Side-chain swaps in a nanobody against glutathione S-transferase Mu 2

Target, glutathione S-transferase Mu 2: MPMTLGYWNIRGLAHSIRLLLEYTDSSYEEKKYTMGDAPDYDRSQWLNEKFKLGLDFPNLPYLIDGTHKITQSNAILRYIARKHNLCGESEKEQIREDILENQFMDSRMQLAKLCYDPDFEKLKPEYLQALPEMLKLYSQFLGKQPWFLGDKITFVDFIAYDVLERNQVFEPSCLDAFPNLKDFISRFEGLEKISAYMKSSRFLPRPVFTKMAVWGNK

Starting nanobody, numbered sequentially along the chain: EVQLVESGGGVVQPGRSLRLSCAASGFSFSFYFMSWVRQAPGKGLEWIGDINFLGATTYNPSLKSLVTISRDDSTNTLYLQMNSLRAEDTAIYYCAKDDPVTMKVFDLWGKGTLVTVSS

Modelled complex:
Amino acid sequence: MPMTLGYWNIRGLAHSIRLLLEYTDSSYEEKKYTMGDAPDYDRSQWLNEKFKLGLDFPNLPYLIDGTHKITQSNAILRYIARKHNLCGESEKEQIREDILENQFMDSRMQLAKLCYDPDFEKLKPEYLQALPEMLKLYSQFLGKQPWFLGDKITFVDFIAYDVLERNQVFEPSCLDAFPNLKDFISRFEGLEKISAYMKSSRFLPRPVFTKMAVWGNK
Amino acid sequence: EVQLVESGGGVVQPGRSLRLSCAASGFSFSFYFMSWVRQAPGKGLEWIGDINFLGATTYNPSLKSLVTISRDDSTNTLYLQMNSLRAEDTAIYYCAKDDPVTMKVFDLWGKGTLVTVSS
């Protein structure tokens, strides 16, 4: 009875979910949808199934676990995390958890909007100029703690890893001024289950975005 | 405010053709994929096809020979041409705006137009 994760055959919103599934030794299989090449960008593999899966709000990614049919990448992450005691416990931790979940989504969307924009080259300098302040706030929020909520890893760290690491892929020097964020990346990648997954043929770090993006489509 | 308004539905005899329209307002129509979706009585939603911002179309394979999707960006109008209509094509037909670029969770579509294929 493995869970089914459905998404495009890309990193996208599924990277943190795949990392969490592997970290927790969850039994899962993937339904990977492939988008066609330009100029058609054929989406029919997904669109032919979109309304047939019994999803309340049909979209990608989705997770099907028996009778539970879940959309929203953050809802999927919380679902997995609850099963494995990877959520904030105290009110203070839960407030931090909620803040970071939403803040990292904003950051994720800022990069995505740039990378899909036809004016990418014109807009890239403005993104890069703003990036250090965004990273500074995450660096301050992490402080001297090993994980974003404290001494215990939670699902937010999987979101944080994905968002921070994809910005490092985008601009390799961006974390040079933030040693604790670099240490966080290394700590996360050093986790036994994560390291093993990253060496496996299942690991899908690229493409970051779909074929329609200007950057990250390969 | 973003609106999608379908029209052109009605009662039609089997074997005839019908053209549906979808008037779009409140967004930059030319930048988006637009889709047609239908729901037959007592059935789930079925994707018919889409047309992208370059004018390229992709269709549900089971409907490809029966339908043609076009768009007129100058009038912000999406069209669905249906030919050789059958009783099983009786459904409410919706147009929908997709935004694969921004990865938004949102589906926006109209209230639909009813097509009844009846002898």

All structures and changes in binding described here were computed predictions, not measurements.

Step 1. The nanobody received two swaps, aspartate 50 to tyrosine in CDR2 and aspartate 98 to glutamate in CDR3. Both aspartates had formed salt bridges with the target's Arg43. The variant came out far behind the starting design in the prediction and was dropped. It could not be placed reliably on the target, perhaps because removing one charge and lengthening the other side chain disturbed a close fit around the arginine.

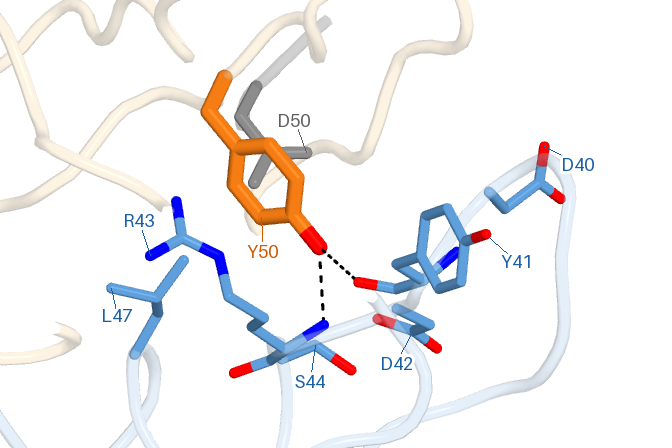
Aspartate 50 to tyrosine near target Tyr41, Arg43 and Leu47, with the old side chain in gray, the new one in orange and target residues in blue. Throughout, dashed lines are the polar contacts of just the one model drawn; the text follows the consensus of the predictions, so the two can differ.

Step 2. Methionine 103 to glutamate changed a CDR3 residue that had rested against the target's Leu13. The modelled interaction stayed about the same, so the starting design remained the incumbent. Glu103 made hydrogen bonds to target Tyr7 and Tyr116, which may have roughly repaid the lost hydrophobic contact.

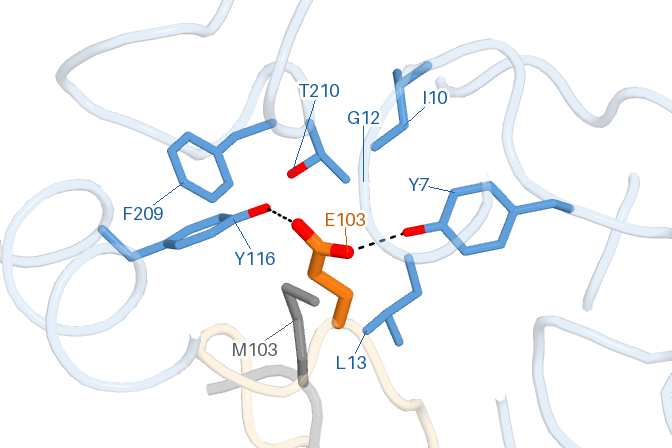
Methionine 103 to glutamate, with target Tyr7, Leu13 and Tyr116.

Step 3. Phenylalanine 53 to arginine was paired with threonine 58 to tyrosine, both in CDR2. Phe53 had grazed the target's Met212, and Thr58 had lain against its Asp42. The modelled interaction got far weaker, and neither swap was kept. No dependable pose emerged. An added positive charge near target Arg43 or crowding at position 58 could have been responsible.

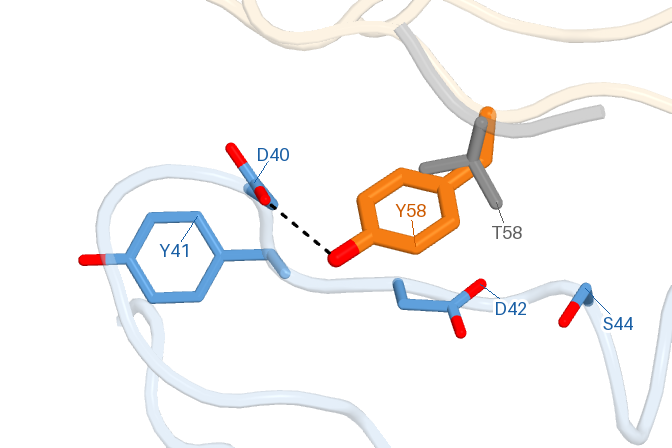
Threonine 58 to tyrosine beside target Asp40, Asp42 and Ser44.

Step 4. In CDR3, proline 100 to isoleucine was combined with methionine 103 to glutamate. The proline had contacted target Met212, and the methionine target Leu13. This pair came out ahead in the prediction and became the incumbent. Ile100 only brushed target Tyr116 and Met212, while Glu103 settled against target Gly12, Leu13 and Phe209. Since the glutamate alone had made little difference, the isoleucine appeared to matter here, possibly because removing proline let the loop rearrange.

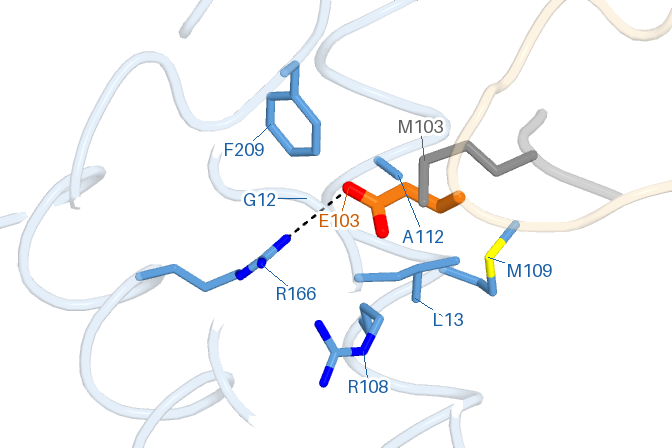
Methionine 103 to glutamate among target Gly12, Leu13, Arg166 and Phe209.

Step 5. The next CDR3 swaps were aspartate 98 to tryptophan and threonine 102 to serine. Asp98 had lain against target Arg43 in a salt bridge, whereas Thr102 had no lasting contact. The variant fell behind in the prediction and was set aside. Trp98 lay along target Arg43, Leu47 and Lys50, and Ser102 just reached target Met109. The added packing probably did not make up for the lost charge pair.

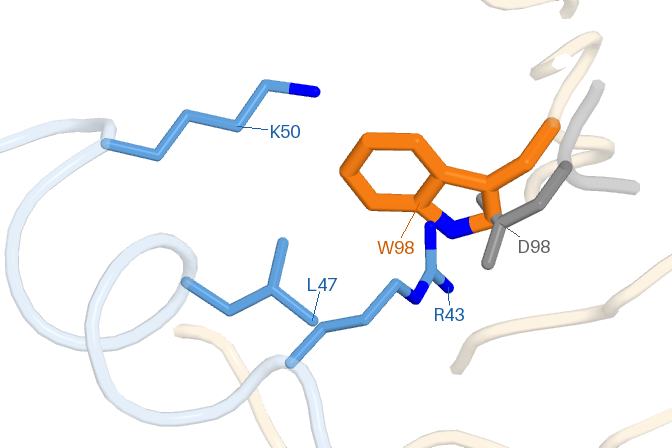
Aspartate 98 to tryptophan, with target Arg43, Leu47 and Lys50.

Step 6. Phenylalanine 33 to leucine in CDR1 accompanied isoleucine 100 to tryptophan in CDR3. Phe33 had pressed against target Arg43 and Met212, and Ile100 had lightly touched target Tyr116 and Met212. The prediction put this variant far behind, and the incumbent stood. Its placement was too uncertain to read contacts from. Losing the ring at 33 and adding bulk at 100 were both plausible causes.

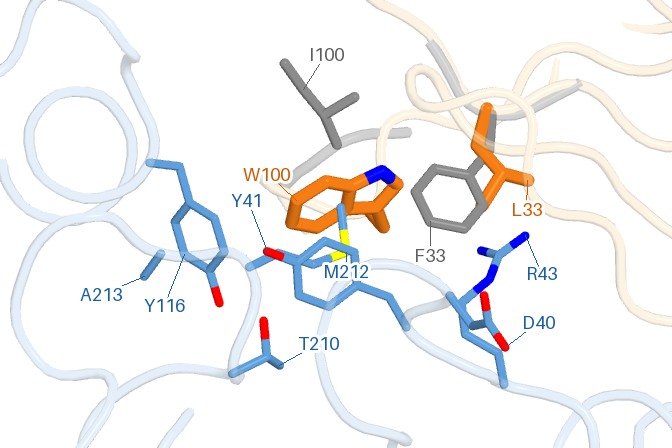
Isoleucine 100 to tryptophan and phenylalanine 33 to leucine, laid onto the earlier design's pose near target Arg43, Tyr116 and Met212.

Step 7. Threonine 58 to valine in CDR2 came with glutamate 103 to leucine in CDR3. Thr58 had touched target Asp42, and Glu103 target Gly12, Leu13 and Phe209. The modelled interaction got stronger, and both swaps were carried forward. Val58 kept the Asp42 contact, as suited a residue shaped much like threonine, while Leu103 lay against target Tyr116. Extra hydrophobic surface may have helped, though neither swap could be credited alone.

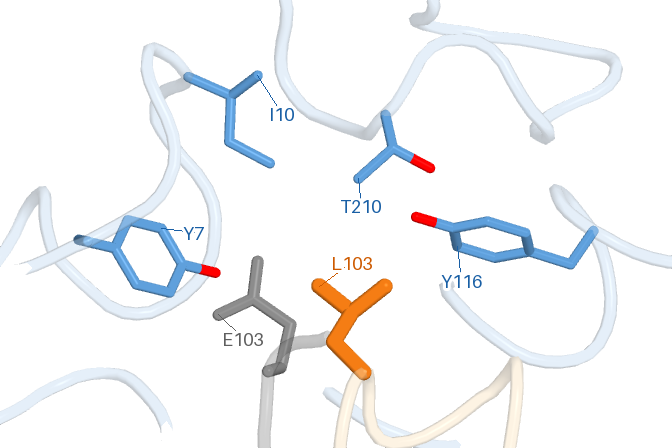
Glutamate 103 to leucine near target Tyr7, Ile10 and Tyr116, with the old binder laid onto the new pose.

Step 8. Aspartate 98 to tryptophan was tried with isoleucine 100 to methionine. In the incumbent's CDR3, Asp98 had paired with target Arg43, and Ile100 had rested on target Tyr116 and Met212. The modelled interaction became much weaker, and the variant was discarded without a trustworthy pose. As in step 5, loss of the salt bridge was a likely contributor.

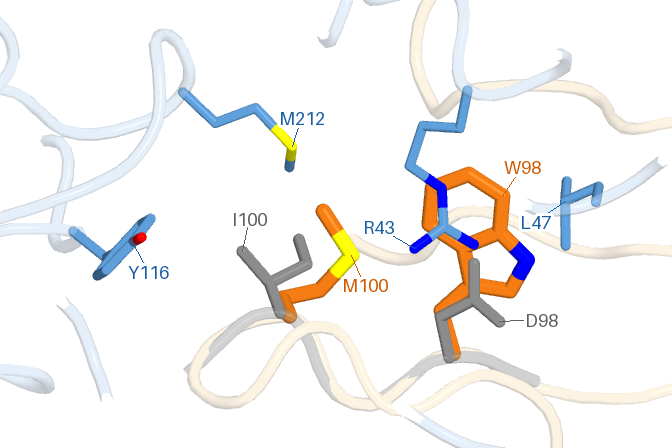
Isoleucine 100 to methionine and aspartate 98 to tryptophan, with target Arg43, Leu47, Tyr116 and Met212.

Step 9. A single swap, phenylalanine 29 to isoleucine, altered a CDR1 residue with no persistent target contact. It came out ahead in the prediction, giving a new incumbent. Ile29 did not engage the target either. Elsewhere, nanobody Ala56 gained a contact with target Pro39, and nanobody Phe33 lost one with target Tyr41. These shifts did not clearly explain the gain, which may have come indirectly from how the loops sat.

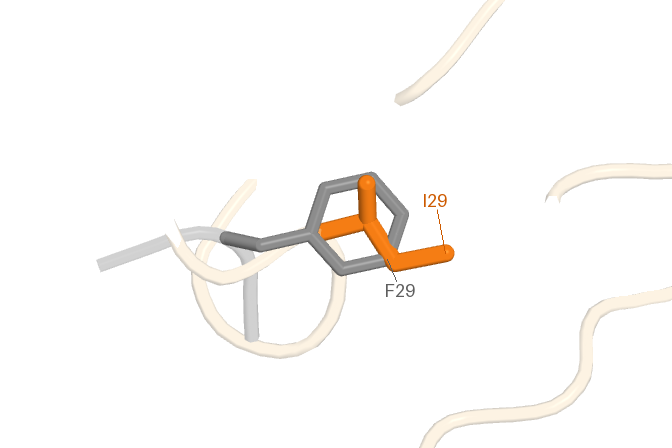
Phenylalanine 29 to isoleucine, with no target residue near enough to draw.

Step 10. Aspartate 50 to tyrosine was now made alone, at the CDR2 position that formed a salt bridge with target Arg43. The modelled interaction got weaker, so the aspartate stayed. Tyr50 hydrogen-bonded to the backbone of target Asp40, Tyr41 and Arg43 and leaned on target Leu47. These new contacts were apparently worth less than a negative charge beside the arginine.

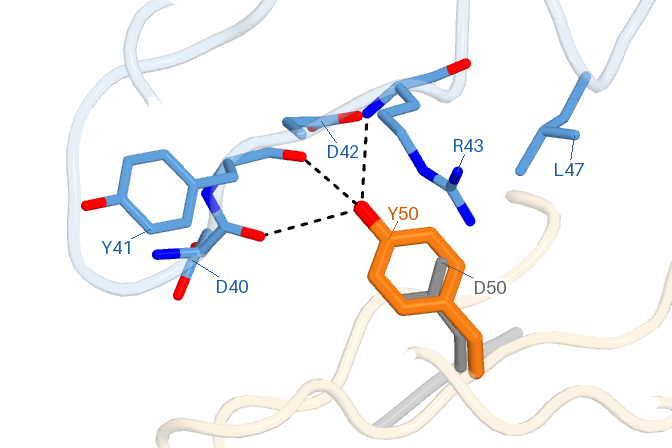
Aspartate 50 to tyrosine beside target Asp40, Tyr41, Arg43 and Leu47.

Step 11. Leucine 103 to glutamate and phenylalanine 106 to glutamate added two acids to CDR3. Leu103 had by now only skimmed target Asn59 and Tyr116, while Phe106 had packed against target Leu47, Lys50 and Phe51. In the prediction the variant moved ahead, and it replaced the incumbent. Glu103 lay against target Gly12, Leu13 and Phe209 and formed a salt bridge with target Arg166, whereas Glu106 held no regular contact. The new bridge may have outweighed the lost aromatic packing, but glutamate at 103 had shown no consistent advantage earlier, and the two swaps were not separated.

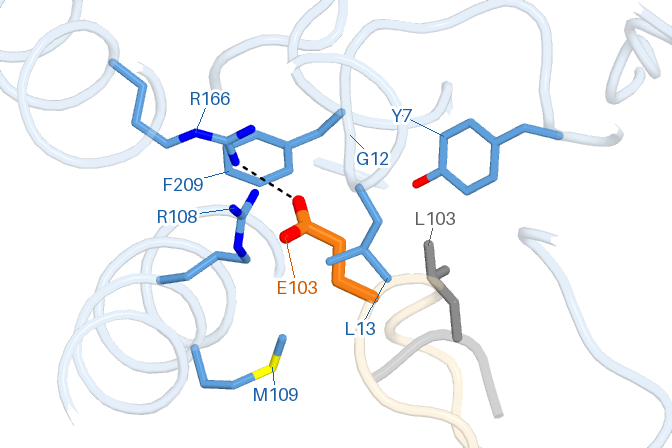
Leucine 103 to glutamate near target Leu13, Arg166 and Phe209, with the old binder laid onto the new pose.

Step 12. Phenylalanine 33 to valine in CDR1 was joined by phenylalanine 53 to leucine in CDR2. Both rings had touched the target's Met212, with Phe33 also on its Arg43 and Phe53 on its Tyr41. The pair landed far behind in the prediction and was not kept. Val33 retained the same partners, but Leu53 left Tyr41 and scarcely reached Met212, and nanobody Val58 lost its contact with target Asp40. The smaller side chains probably filled this patch less well.

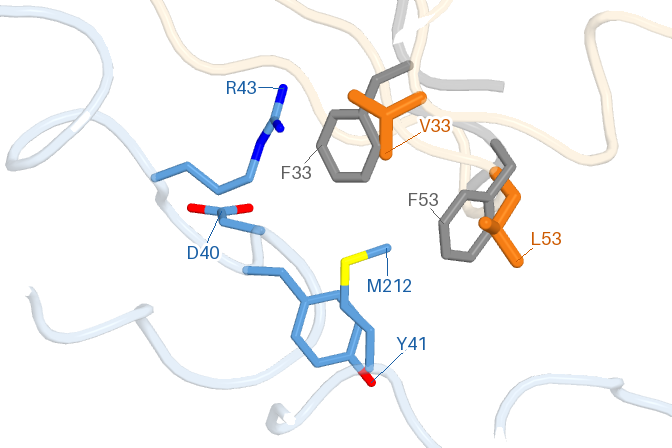
Phenylalanine 33 to valine and phenylalanine 53 to leucine, with target Tyr41, Arg43 and Met212.

Step 13. Phenylalanine 31 to arginine in CDR1 was tested with isoleucine 100 to proline in CDR3. Phe31 had no stable target partner, and Ile100 had only grazed target Tyr116 and Met212. The prediction was about level, leaving the incumbent in place. Arg31 also stayed off the target, Pro100 rested on Met212, and nanobody Glu103 lost its contact with target Phe209. Unless the swaps offset each other, isoleucine's earlier advantage depended on the surrounding sequence.

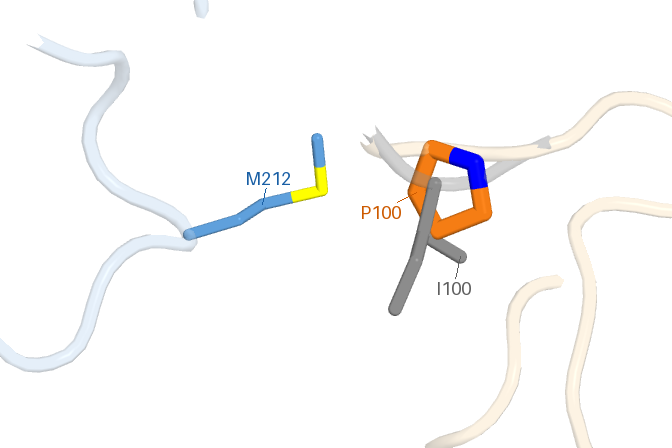
Isoleucine 100 to proline beside target Met212.

Step 14. The swaps were phenylalanine 33 to tyrosine in CDR1 and leucine 54 to histidine in CDR2. Phe33 had contacted target Arg43 and Met212, and Leu54 target Pro39 and Tyr41. A far weaker modelled interaction resulted, and the incumbent was retained. Tyr33 kept both partners and added a hydrogen bond to the backbone of target Tyr41. His54 touched Tyr41 but lost Pro39, and nanobody Glu103 lost target Phe209. Burying more polar groups may have cost more than the hydrogen bond returned.

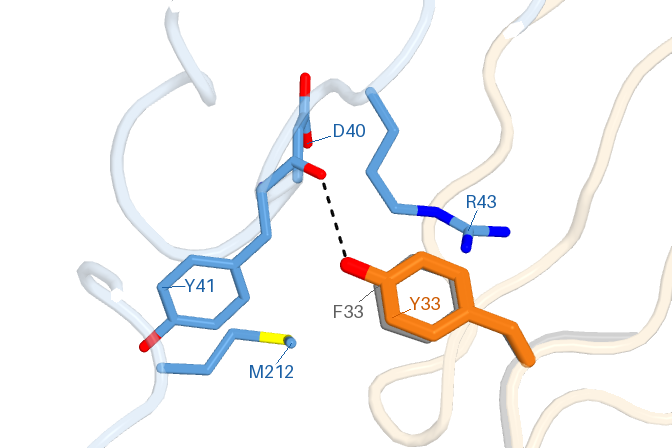
Phenylalanine 33 to tyrosine, with target Tyr41, Arg43 and Met212.

Step 15. Asparagine 52 to arginine in CDR2 was combined with aspartate 107 to asparagine in CDR3. Asn52 had hydrogen-bonded to the backbone of target Pro39 and Asp40, and Asp107 had formed a salt bridge with target Lys50. The variant came out far behind in the prediction and was dropped. No reliable complex was obtained. Arginine may have been too long for the backbone site, and asparagine lacked the charge to pair with the lysine.

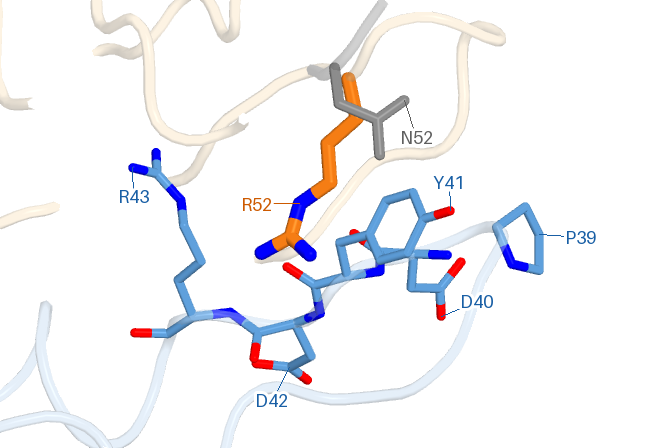
Asparagine 52 to arginine, laid onto the earlier design's pose near target Pro39, Asp40 and Tyr41.

The best design was the incumbent from step 11, which came out far ahead of the start in the prediction and had a confidently modelled interface. It carried phenylalanine 29 to isoleucine, threonine 58 to valine, proline 100 to isoleucine, methionine 103 to glutamate and phenylalanine 106 to glutamate.

Final nanobody: EVQLVESGGGVVQPGRSLRLSCAASGFSISFYFMSWVRQAPGKGLEWIGDINFLGATVYNPSLKSLVTISRDDSTNTLYLQMNSLRAEDTAIYYCAKDDIVTEKVEDLWGKGTLVTVSS

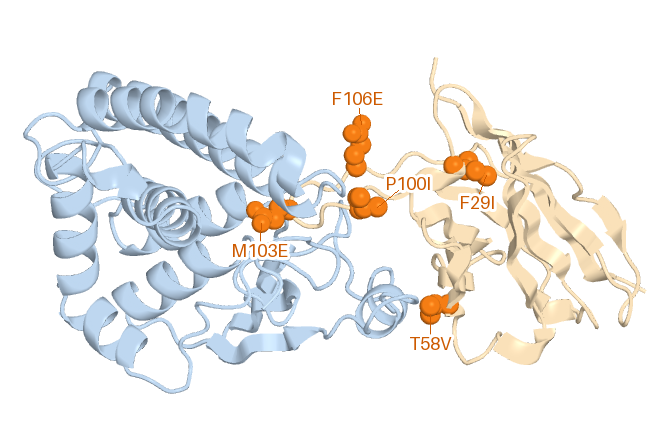
The whole final complex, with the target in pale blue, the nanobody in pale orange and side chains that differ from the start as orange spheres.

The predictions favored a binder built around the target's loop from Pro39 to Arg43. Short acidic side chains at nanobody positions 50 and 98 paired with target Arg43, and phenylalanines at 33 and 53 covered the patch formed by target Tyr41, Arg43 and Met212. The nanobody's Asn52 held the loop's backbone, with its nonpolar Leu54 and compact Val58 alongside.

Further out, nanobody Glu103 reached target Arg166 and nanobody Asp107 paired with target Lys50, although position 103 also accepted methionine or leucine. The hydrophobic framework residues Val37, Leu45 and Trp109 met target Phe51, and framework Trp47 met target Ser44, Leu47 and Asn48, but none of these was varied.

The predictions disfavored trading either aspartate at target Arg43 for an aromatic residue, even when new contacts appeared. On the evidence of paired swaps only, they also disfavored smaller or more polar residues at nanobody positions 33, 53 and 54, bulky ones at 52, 58 and 100, and loss of the charge at 107.